# Fitting a helical minibinder to FlgJ

How does a small protein cover an oily helix while also satisfying the polar groups beside it? This site on FlgJ, a flagellum-specific peptidoglycan hydrolase from Sphingobacterium, presents both kinds of surface to a binder of 65 residues, folded as two helices and a connecting loop.

Target sequence: MNFKTLKNYVAVLILIVSSYATASAQSNQFYIDKYSPVAQEMMQEHGVPASVILAIAMHESAHGNSKIAKNLNNHFGIKGKNNSKVINSAYKGYKSVLDSYNDFISLVKRKKTTTPLFEENRGQNYKAWVGALAKAGYSRTKDWSAKVIKTIEMYDLDSFDKNPTTISRKLTASK

Starting binder: DEEEKEEIRMLMKQLKKQLKIIEKQLKELKMFVDPDDPEVKFAIKVLEALKKIAKAMLEELKKML

Predicted structure:
Amino acid sequence: MNFKTLKNYVAVLILIVSSYATASAQSNQFYIDKYSPVAQEMMQEHGVPASVILAIAMHESAHGNSKIAKNLNNHFGIKGKNNSKVINSAYKGYKSVLDSYNDFISLVKRKKTTTPLFEENRGQNYKAWVGALAKAGYSRTKDWSAKVIKTIEMYDLDSFDKNPTTISRKLTASK
Amino acid sequence: DEEEKEEIRMLMKQLKKQLKIIEKQLKELKMFVDPDDPEVKFAIKVLEALKKIAKAMLEELKKML
């Protein structure tokens, strides 16, 4: 292979890698910006930290880009029935993404390991919430809790647990 | 010549930068998504192939110095 041909191939590789990296970074931040208000509202209403809701959703849905997220509106990897004609999947289908967020809250409420957290750790101590869900068998992957916690740390998602003022003002204004 | 060798060194530097980007993307994919998702598996396979290609290009450029 001569140098001119190799130089052209290097340029193509740089373009492919750079385009993918840019799209991926924008997708991650776009998901957080879009769904942090939903997660904060659910934290205020139900007690599950917004950081936990967001991190699990991002982990289970590839920031909204997985096949189950796109075709089933399933952001939490919850298994169940679906009527999809596009994919063959064991994952539950929803009419909307918000329905999958609500179903996740219901799932968390059914777990014995999270019951004391609703009384003692409302909107706080995200490590305890993730640990309780792992203990309840939310995922069969051994490293699941560590990956979820790393997602919270990587994107500083616990900042959404500490400042509910924006949600409070929005609820007041809309009423 | 020396001009071409300097251009080769610049391309090698650019390729090393791309390898770091690919490795970061692989780490992020393995962290954020269920590894059993077929789209995740395909993305990992593509990025690992790009990594292998970039390393081969580096070796070819080294031979031209």

Every verdict on binding is a prediction drawn from a modelled interface, so neither structures nor outcomes are measured.

At the start, both binder helices lie along the target's N-terminal helix, from its F3 to its A21, and the binder's turn sits near target H59 and M154. Each candidate is made from, and compared with, the baseline, meaning the best design so far. Residues are the binder's unless marked as the target's.

## The target's N-terminal helix and its surroundings

Problem: What do E4L, Q14K, L47V and L61P together mean for binding?

Solution: Predicted binding is greatly reduced. In the baseline, E4 meets target F3, Q14 target I14, L47 target Y20, and L61 target F3 and L6. The candidate cannot be placed reliably, so its contacts are unknown. Proline, which disrupts helices, is a plausible culprit.

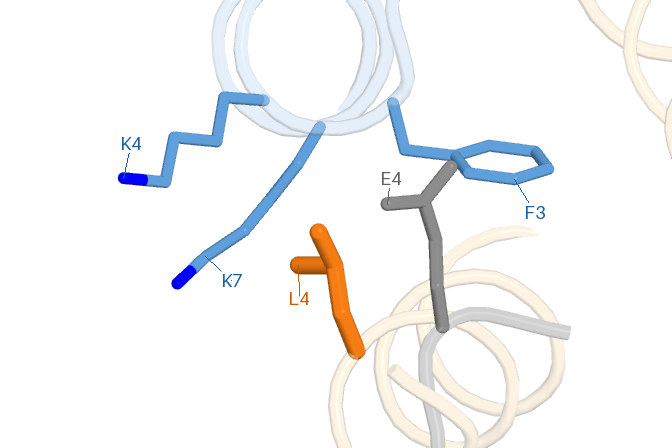
E4L beside target F3, K4 and K7, with the old side chain gray, the new one orange and target residues blue. Here and below, any dashes link polar atoms that lie close in one sampled model; the text follows the consensus of the predictions, so the two can differ.

Problem: With E39M and L61D, does the binder become less sticky?

Solution: Yes, it is predicted to be far less sticky, with no dependable pose. Both mutations lie in helix 2, where E39 rests against target K67. Aspartate at 61 would bring a charge against target F3 and L6, probably a costly burial.

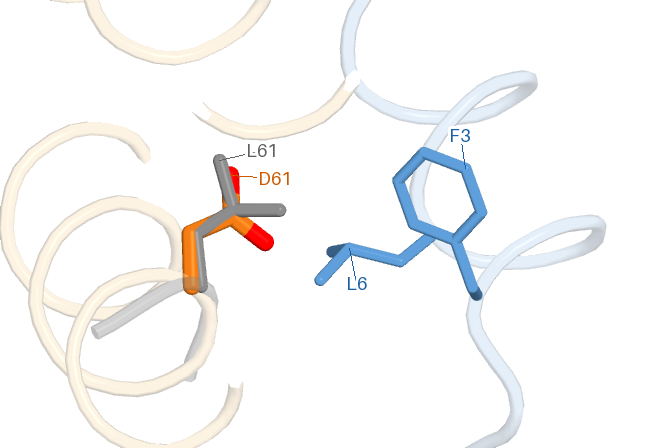
L61D overlaid on the baseline pose, near target F3 and L6.

Problem: Is the I8L, Q18L, E39D, M64S candidate a better binder than the baseline?

Solution: No, it is modelled as much poorer, and its placement is uncertain. I8 and M64 normally help cover target F3, while Q18 spans target L13, I14 and V17. Small, polar serine may leave the aromatic ring exposed, though no mutation is tested alone.

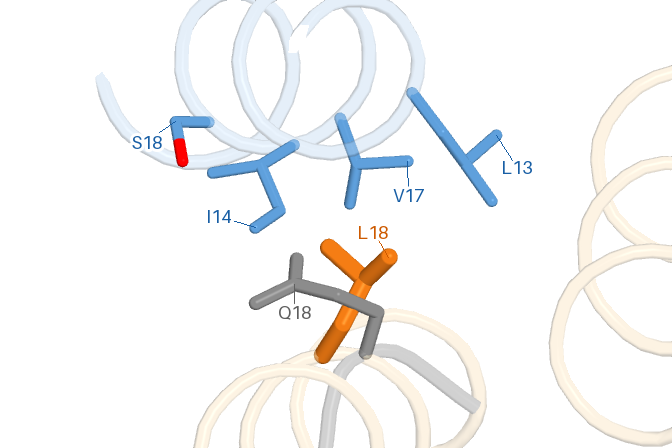
Q18L with target L13, I14, V17 and S18.

Problem: How do E39Q, L47Y, A54F and E60L affect affinity?

Solution: Computed affinity decreases, and no trustworthy pose emerges. A54 already reaches target L13, and L47 target Y20, so larger rings may crowd this face of helix 2. The original E60 only grazes target L6.

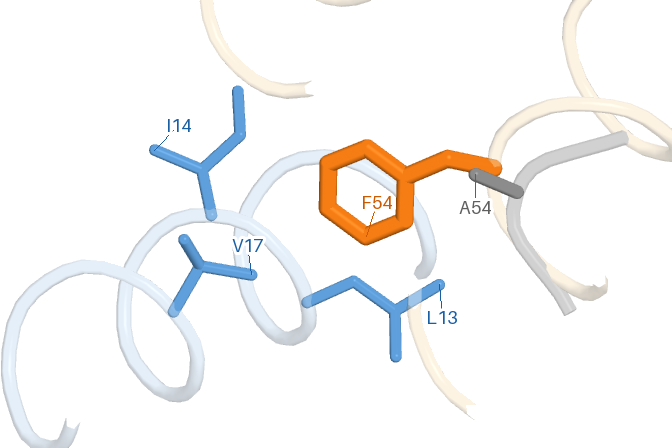
A54F near target L13, I14 and V17.

Problem: Do E4R, Q14E, Q18R and Q25Y render the binder less effective?

Solution: Yes, it is predicted to bind less effectively, in no well-defined position. The three glutamines of helix 1 follow the target from its L13 to its A21. Charges and a bulky ring may suit that largely nonpolar stretch less well than neutral amides.

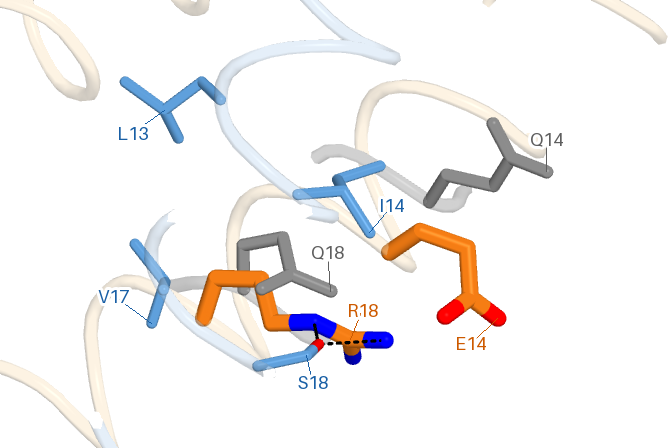
Q18R and Q14E facing target L13, I14, V17 and S18.

## The binder's turn and flanking helices

Problem: Do I21F, F32Y, V33Q and A54Y improve affinity?

Solution: No, expected affinity drops sharply, and the binder finds no convincing seat. In the baseline loop, F32 leans on target H63 and V33 brushes target H59. On the helices, I21 meets target V17 and A54 target L13. Every replacement is larger, which suggests crowding.

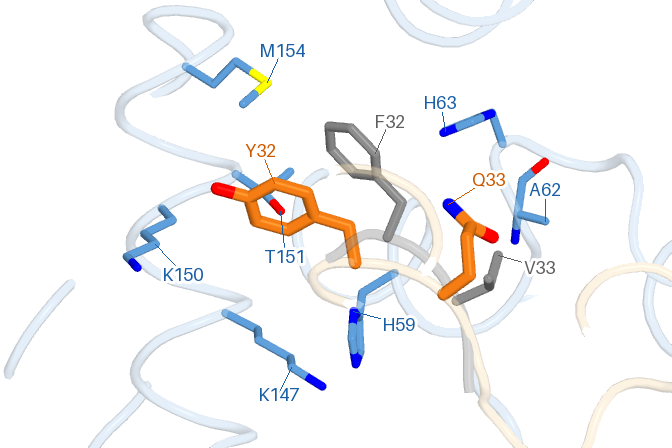
F32Y and V33Q overlaid on the baseline pose, near target H59, A62, H63 and M154.

Problem: What is the binding consequence of Q18A with V33G?

Solution: Predicted binding is essentially unaltered, so the baseline stays. A18 only skims target L13, I14 and V17, G33 has no lasting partner, and F32 leaves target H63. These contacts appear dispensable here.

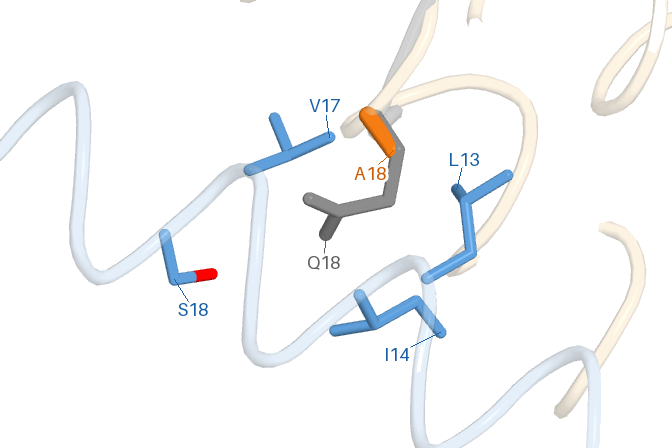
Q18A opposite target L13, I14, V17 and S18.

Problem: Is the binder less sticky with E7N, A54K, M57Y and E60L?

Solution: Yes, far less in the prediction, which yields no reliable arrangement. Asparagine cannot reproduce E7's salt bridge to target K7, and lysine would put a charge beside target L13. A rigid tyrosine may also fit target L6, Y9 and V10 less well than flexible M57.

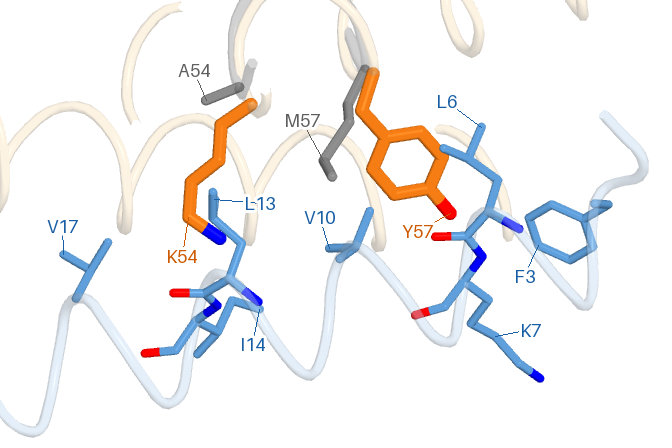
M57Y and A54K overlaid on the baseline pose, near target L6, V10 and L13.

Problem: Do L11R, E39V, L50I and L61V make a better binder?

Solution: No, the model gives a much poorer one, with an unresolved pose. Arginine in place of L11, which lies against target F3 and K7, may repel that lysine. Valine shortens the reach at 61, while L50 has only glancing contacts to lose.

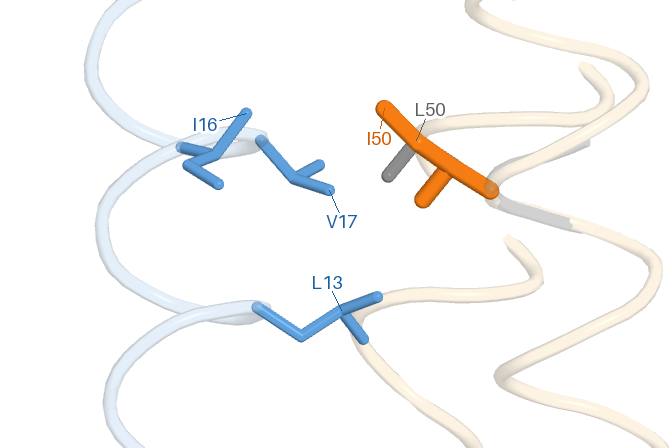
L50I overlaid on the baseline pose, near target L13, I16 and V17.

Problem: What effect do Q18A, K20P, M31L and V33G have on affinity?

Solution: None is discernible in the prediction, and the baseline stands. At the end of helix 1, L31 keeps methionine's contacts with target K150 and M154 and adds target K147 and T151, but lacks the backbone hydrogen bond to target H59. A18 makes only faint contact, and P20 and G33 nothing steady. The contacts do not explain why a helical proline is tolerated.

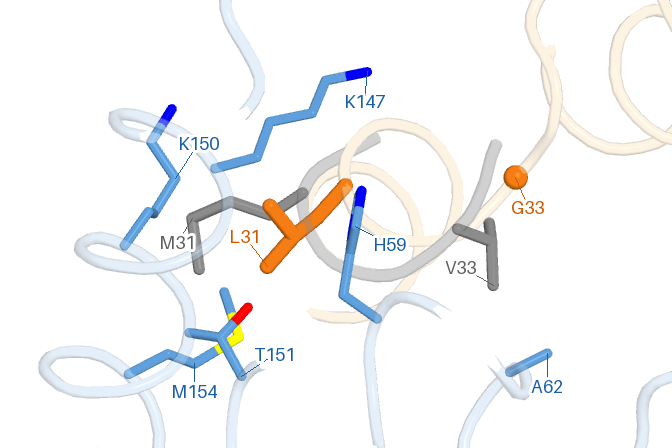
M31L and V33G among target H59, K147, K150, T151 and M154.

Problem: Do K24R, M31L, L50M and E60M make binding less effective?

Solution: No, predicted binding is more effective, and this becomes the baseline. Unlike the unengaged lysine, R24 hydrogen-bonds to the backbone of target M154. L31 adds target K147 and here retains the bond to target H59. On helix 2, marginal contacts become packing: M50 on target I16 and V17, M60 on target L6. Methionine's flexible, nonpolar reach plausibly helps, but the gain belongs to the set.

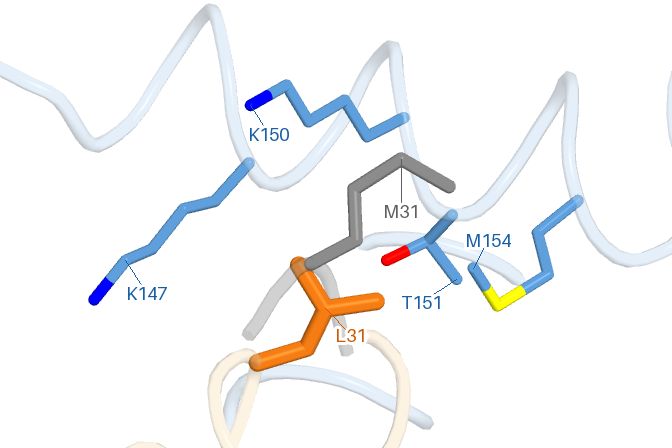
M31L with target K147, K150, T151 and M154.

Problem: Does affinity improve with Q25E and K27L?

Solution: Yes, computed affinity improves, and both helix 1 mutations are carried forward. E25 still lies against target Y20 and A21 and gains a hydrogen bond to target S24, whose hydroxyl suits a carboxylate. L27 replaces a charged neighbour of target M154 with a nonpolar one, and R24 now packs there too.

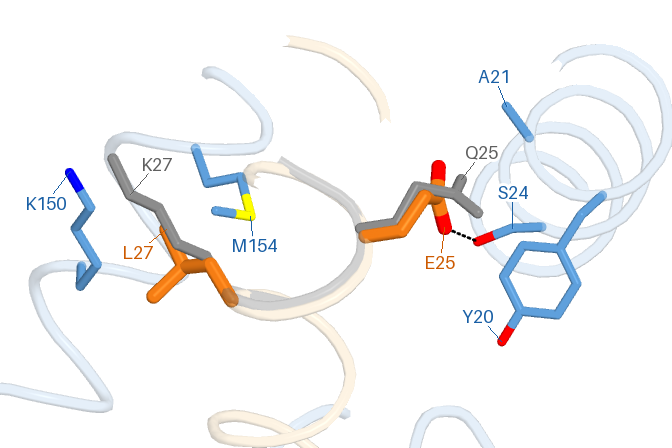
Q25E and K27L near target Y20, A21, S24, K150 and M154.

## From target F3 across to target M154

Problem: How would you summarise binding after I21V, F32R, M50A and L61I?

Solution: It is greatly reduced in the model. V21 keeps target V17, but R32 loosens from target A62, A50 gives up target I16 and V17, and I61 holds target L6 without target F3. E7's salt bridge also disappears. Thinner hydrophobic cover is a likely cause.

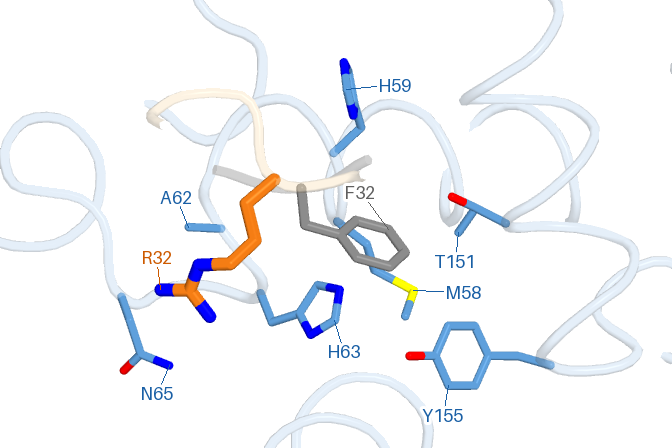
F32R near target H59, A62, H63 and N65.

Problem: Do E7Q, F32H, A54E and L61E leave the binder less sticky?

Solution: Yes, it is expected to be far less sticky, and no pose is credible. The charge that pairs with target K7 is gone, and carboxylates would face target L13, F3 and L6, probably unfavorably. Histidine's effect beside target A62 cannot be separated out.

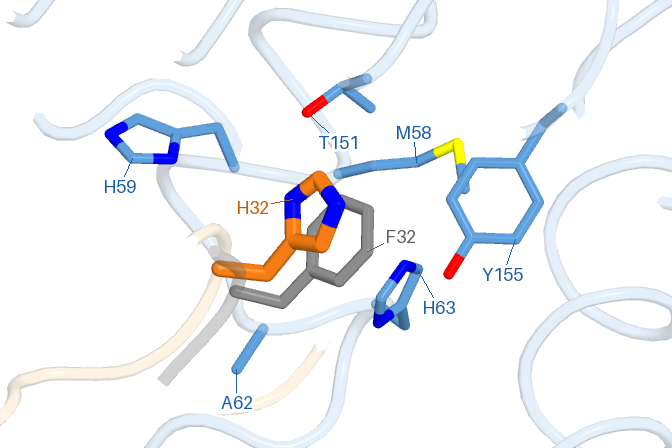
F32H beside target M58, H59, A62 and H63.

Problem: Does the E7H, L11D, A43Y, L61D candidate bind better than the baseline?

Solution: No, it is predicted to be much poorer. The binder shifts: H7 and D11 disengage, and E4 and I8 lose target F3. Y43 settles against target Y20, and D61 trades its hydrophobic partners for a salt bridge to target K7. Those gains apparently cannot repay the lost packing.

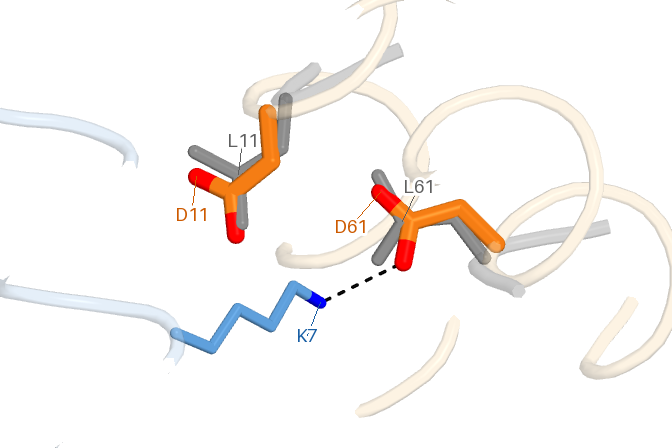
L61D and L11D near target K7, with the old binder overlaid on the new pose.

Problem: What happens to affinity with L15I, I21Y, E28V and M57R?

Solution: Modelled affinity decreases steeply, leaving the placement in doubt. L15 and I21 normally meet target V10 and V17, and valine cannot make E28's hydrogen bonds to target S24 and Y155. Arginine is a strong suspect, since M57 nestles among target L6, Y9, V10 and L13, with no countercharge among them.

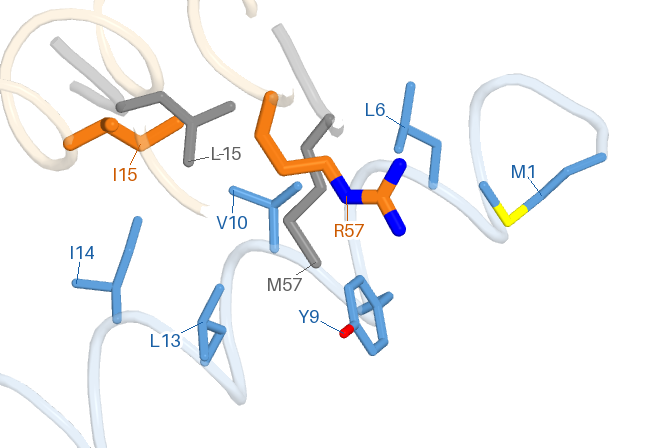
M57R and L15I with target L6, Y9, V10, L13 and I14.

## The polar rim around the turn

Problem: Is binding less effective with Q18A, R24K, E25Q and F32M?

Solution: Yes, the prediction is less effective binding. K24 loses the hydrogen bond to target M154, and Q25 the one to target S24. A18 retains only target V17, while M32 keeps target A62. Since Q18A is tolerated in earlier candidates, the lost hydrogen bonds seem a likelier explanation.

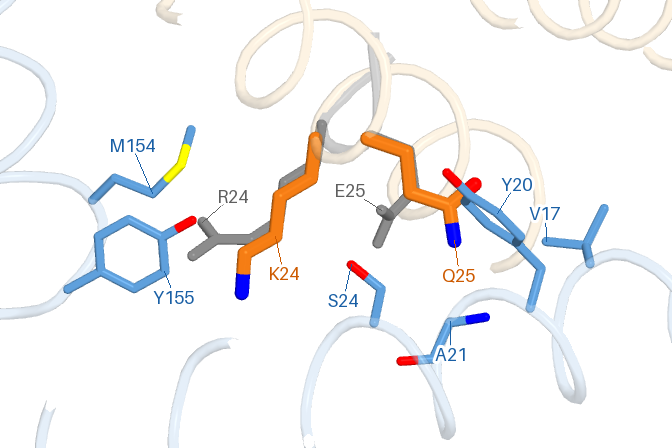
E25Q and R24K near target Y20, A21, S24 and M154.

Problem: Do E28I, F32S, V33G and D36P raise affinity?

Solution: Yes, predicted affinity improves, and all four join the baseline. I28 forfeits glutamate's hydrogen bonds but stays on target M154, and S32 stays on target A62. Position 33 gains a backbone-to-backbone hydrogen bond with target H59. P36 has no steady partner, yet D34 now meets target T141 and D37 bonds to the backbone of target K67. V33G makes no such bond in earlier candidates, so the mutations may reshape the loop jointly.

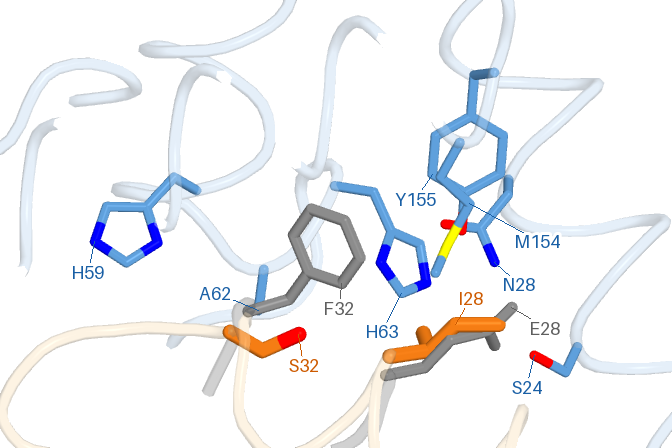
E28I and F32S among target S24, H59, A62, M154 and Y155.

Problem: What do R9Y and K30D do to binding?

Solution: Computed binding is greatly reduced, and neither is kept. Position 9 stays unengaged. Where K30 only brushes target K147, D30 forms a salt bridge, and E25 gains hydrogen bonds to target N28 and H63. However, Q18, I21 and E25 lose target L13, V17 and A21 respectively. The new polar contacts may draw helix 1 off its hydrophobic track.

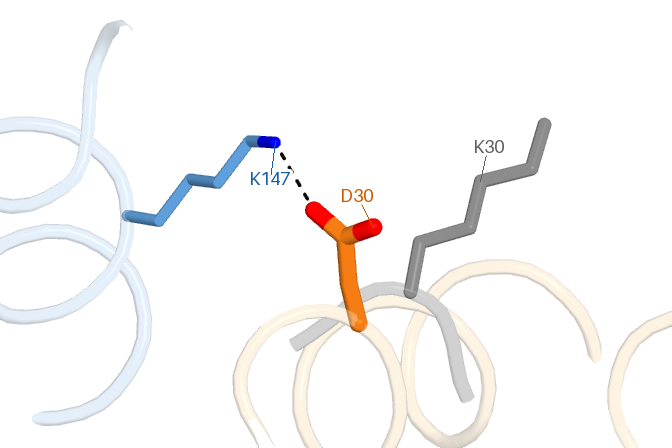
K30D beside target K147.

## The whole interface

The best design carries K24R, Q25E, K27L, E28I, M31L, F32S, V33G, D36P, L50M and E60M. It is predicted to bind far better than the start, with a confidently modelled interface.

Final binder: DEEEKEEIRMLMKQLKKQLKIIERELLILKLSGDPPDPEVKFAIKVLEAMKKIAKAMLEMLKKML

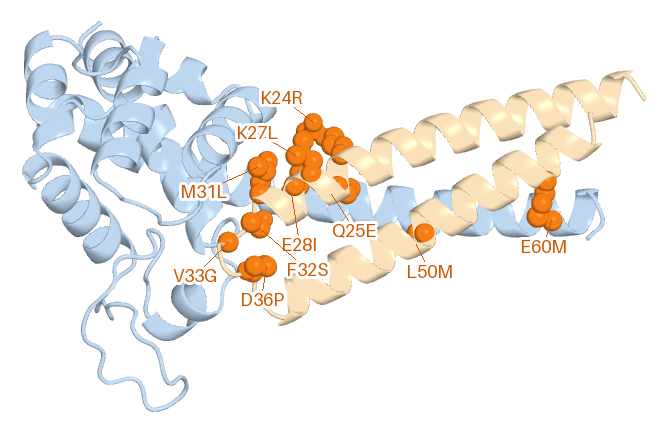
The final complex, with the target pale blue, the binder pale orange and side chains that differ from the start as orange spheres.

What does this target want? The predictions favor continuous nonpolar cover along its N-terminal helix: I8, L11, L61 and M64 around target F3, methionines at 50, 57 and 60, a small A54 against target L13, I21 and I22 on target V17, and L47 on target Y20. At the edge, acidic E7 pairs with target K7.

Near the turn, they favor R24 and aliphatic residues at 27, 28 and 31 around target M154, a hydrogen-bond acceptor at 25 for target S24, and small loop residues that let the backbone approach target H59.

Because mutations come in groups, these preferences remain inferences. Still, every candidate that replaces L61 or enlarges A54 fares worse. The predictions also argue against charges at 11 or 57, and against salt bridges gained at the expense of hydrophobic packing.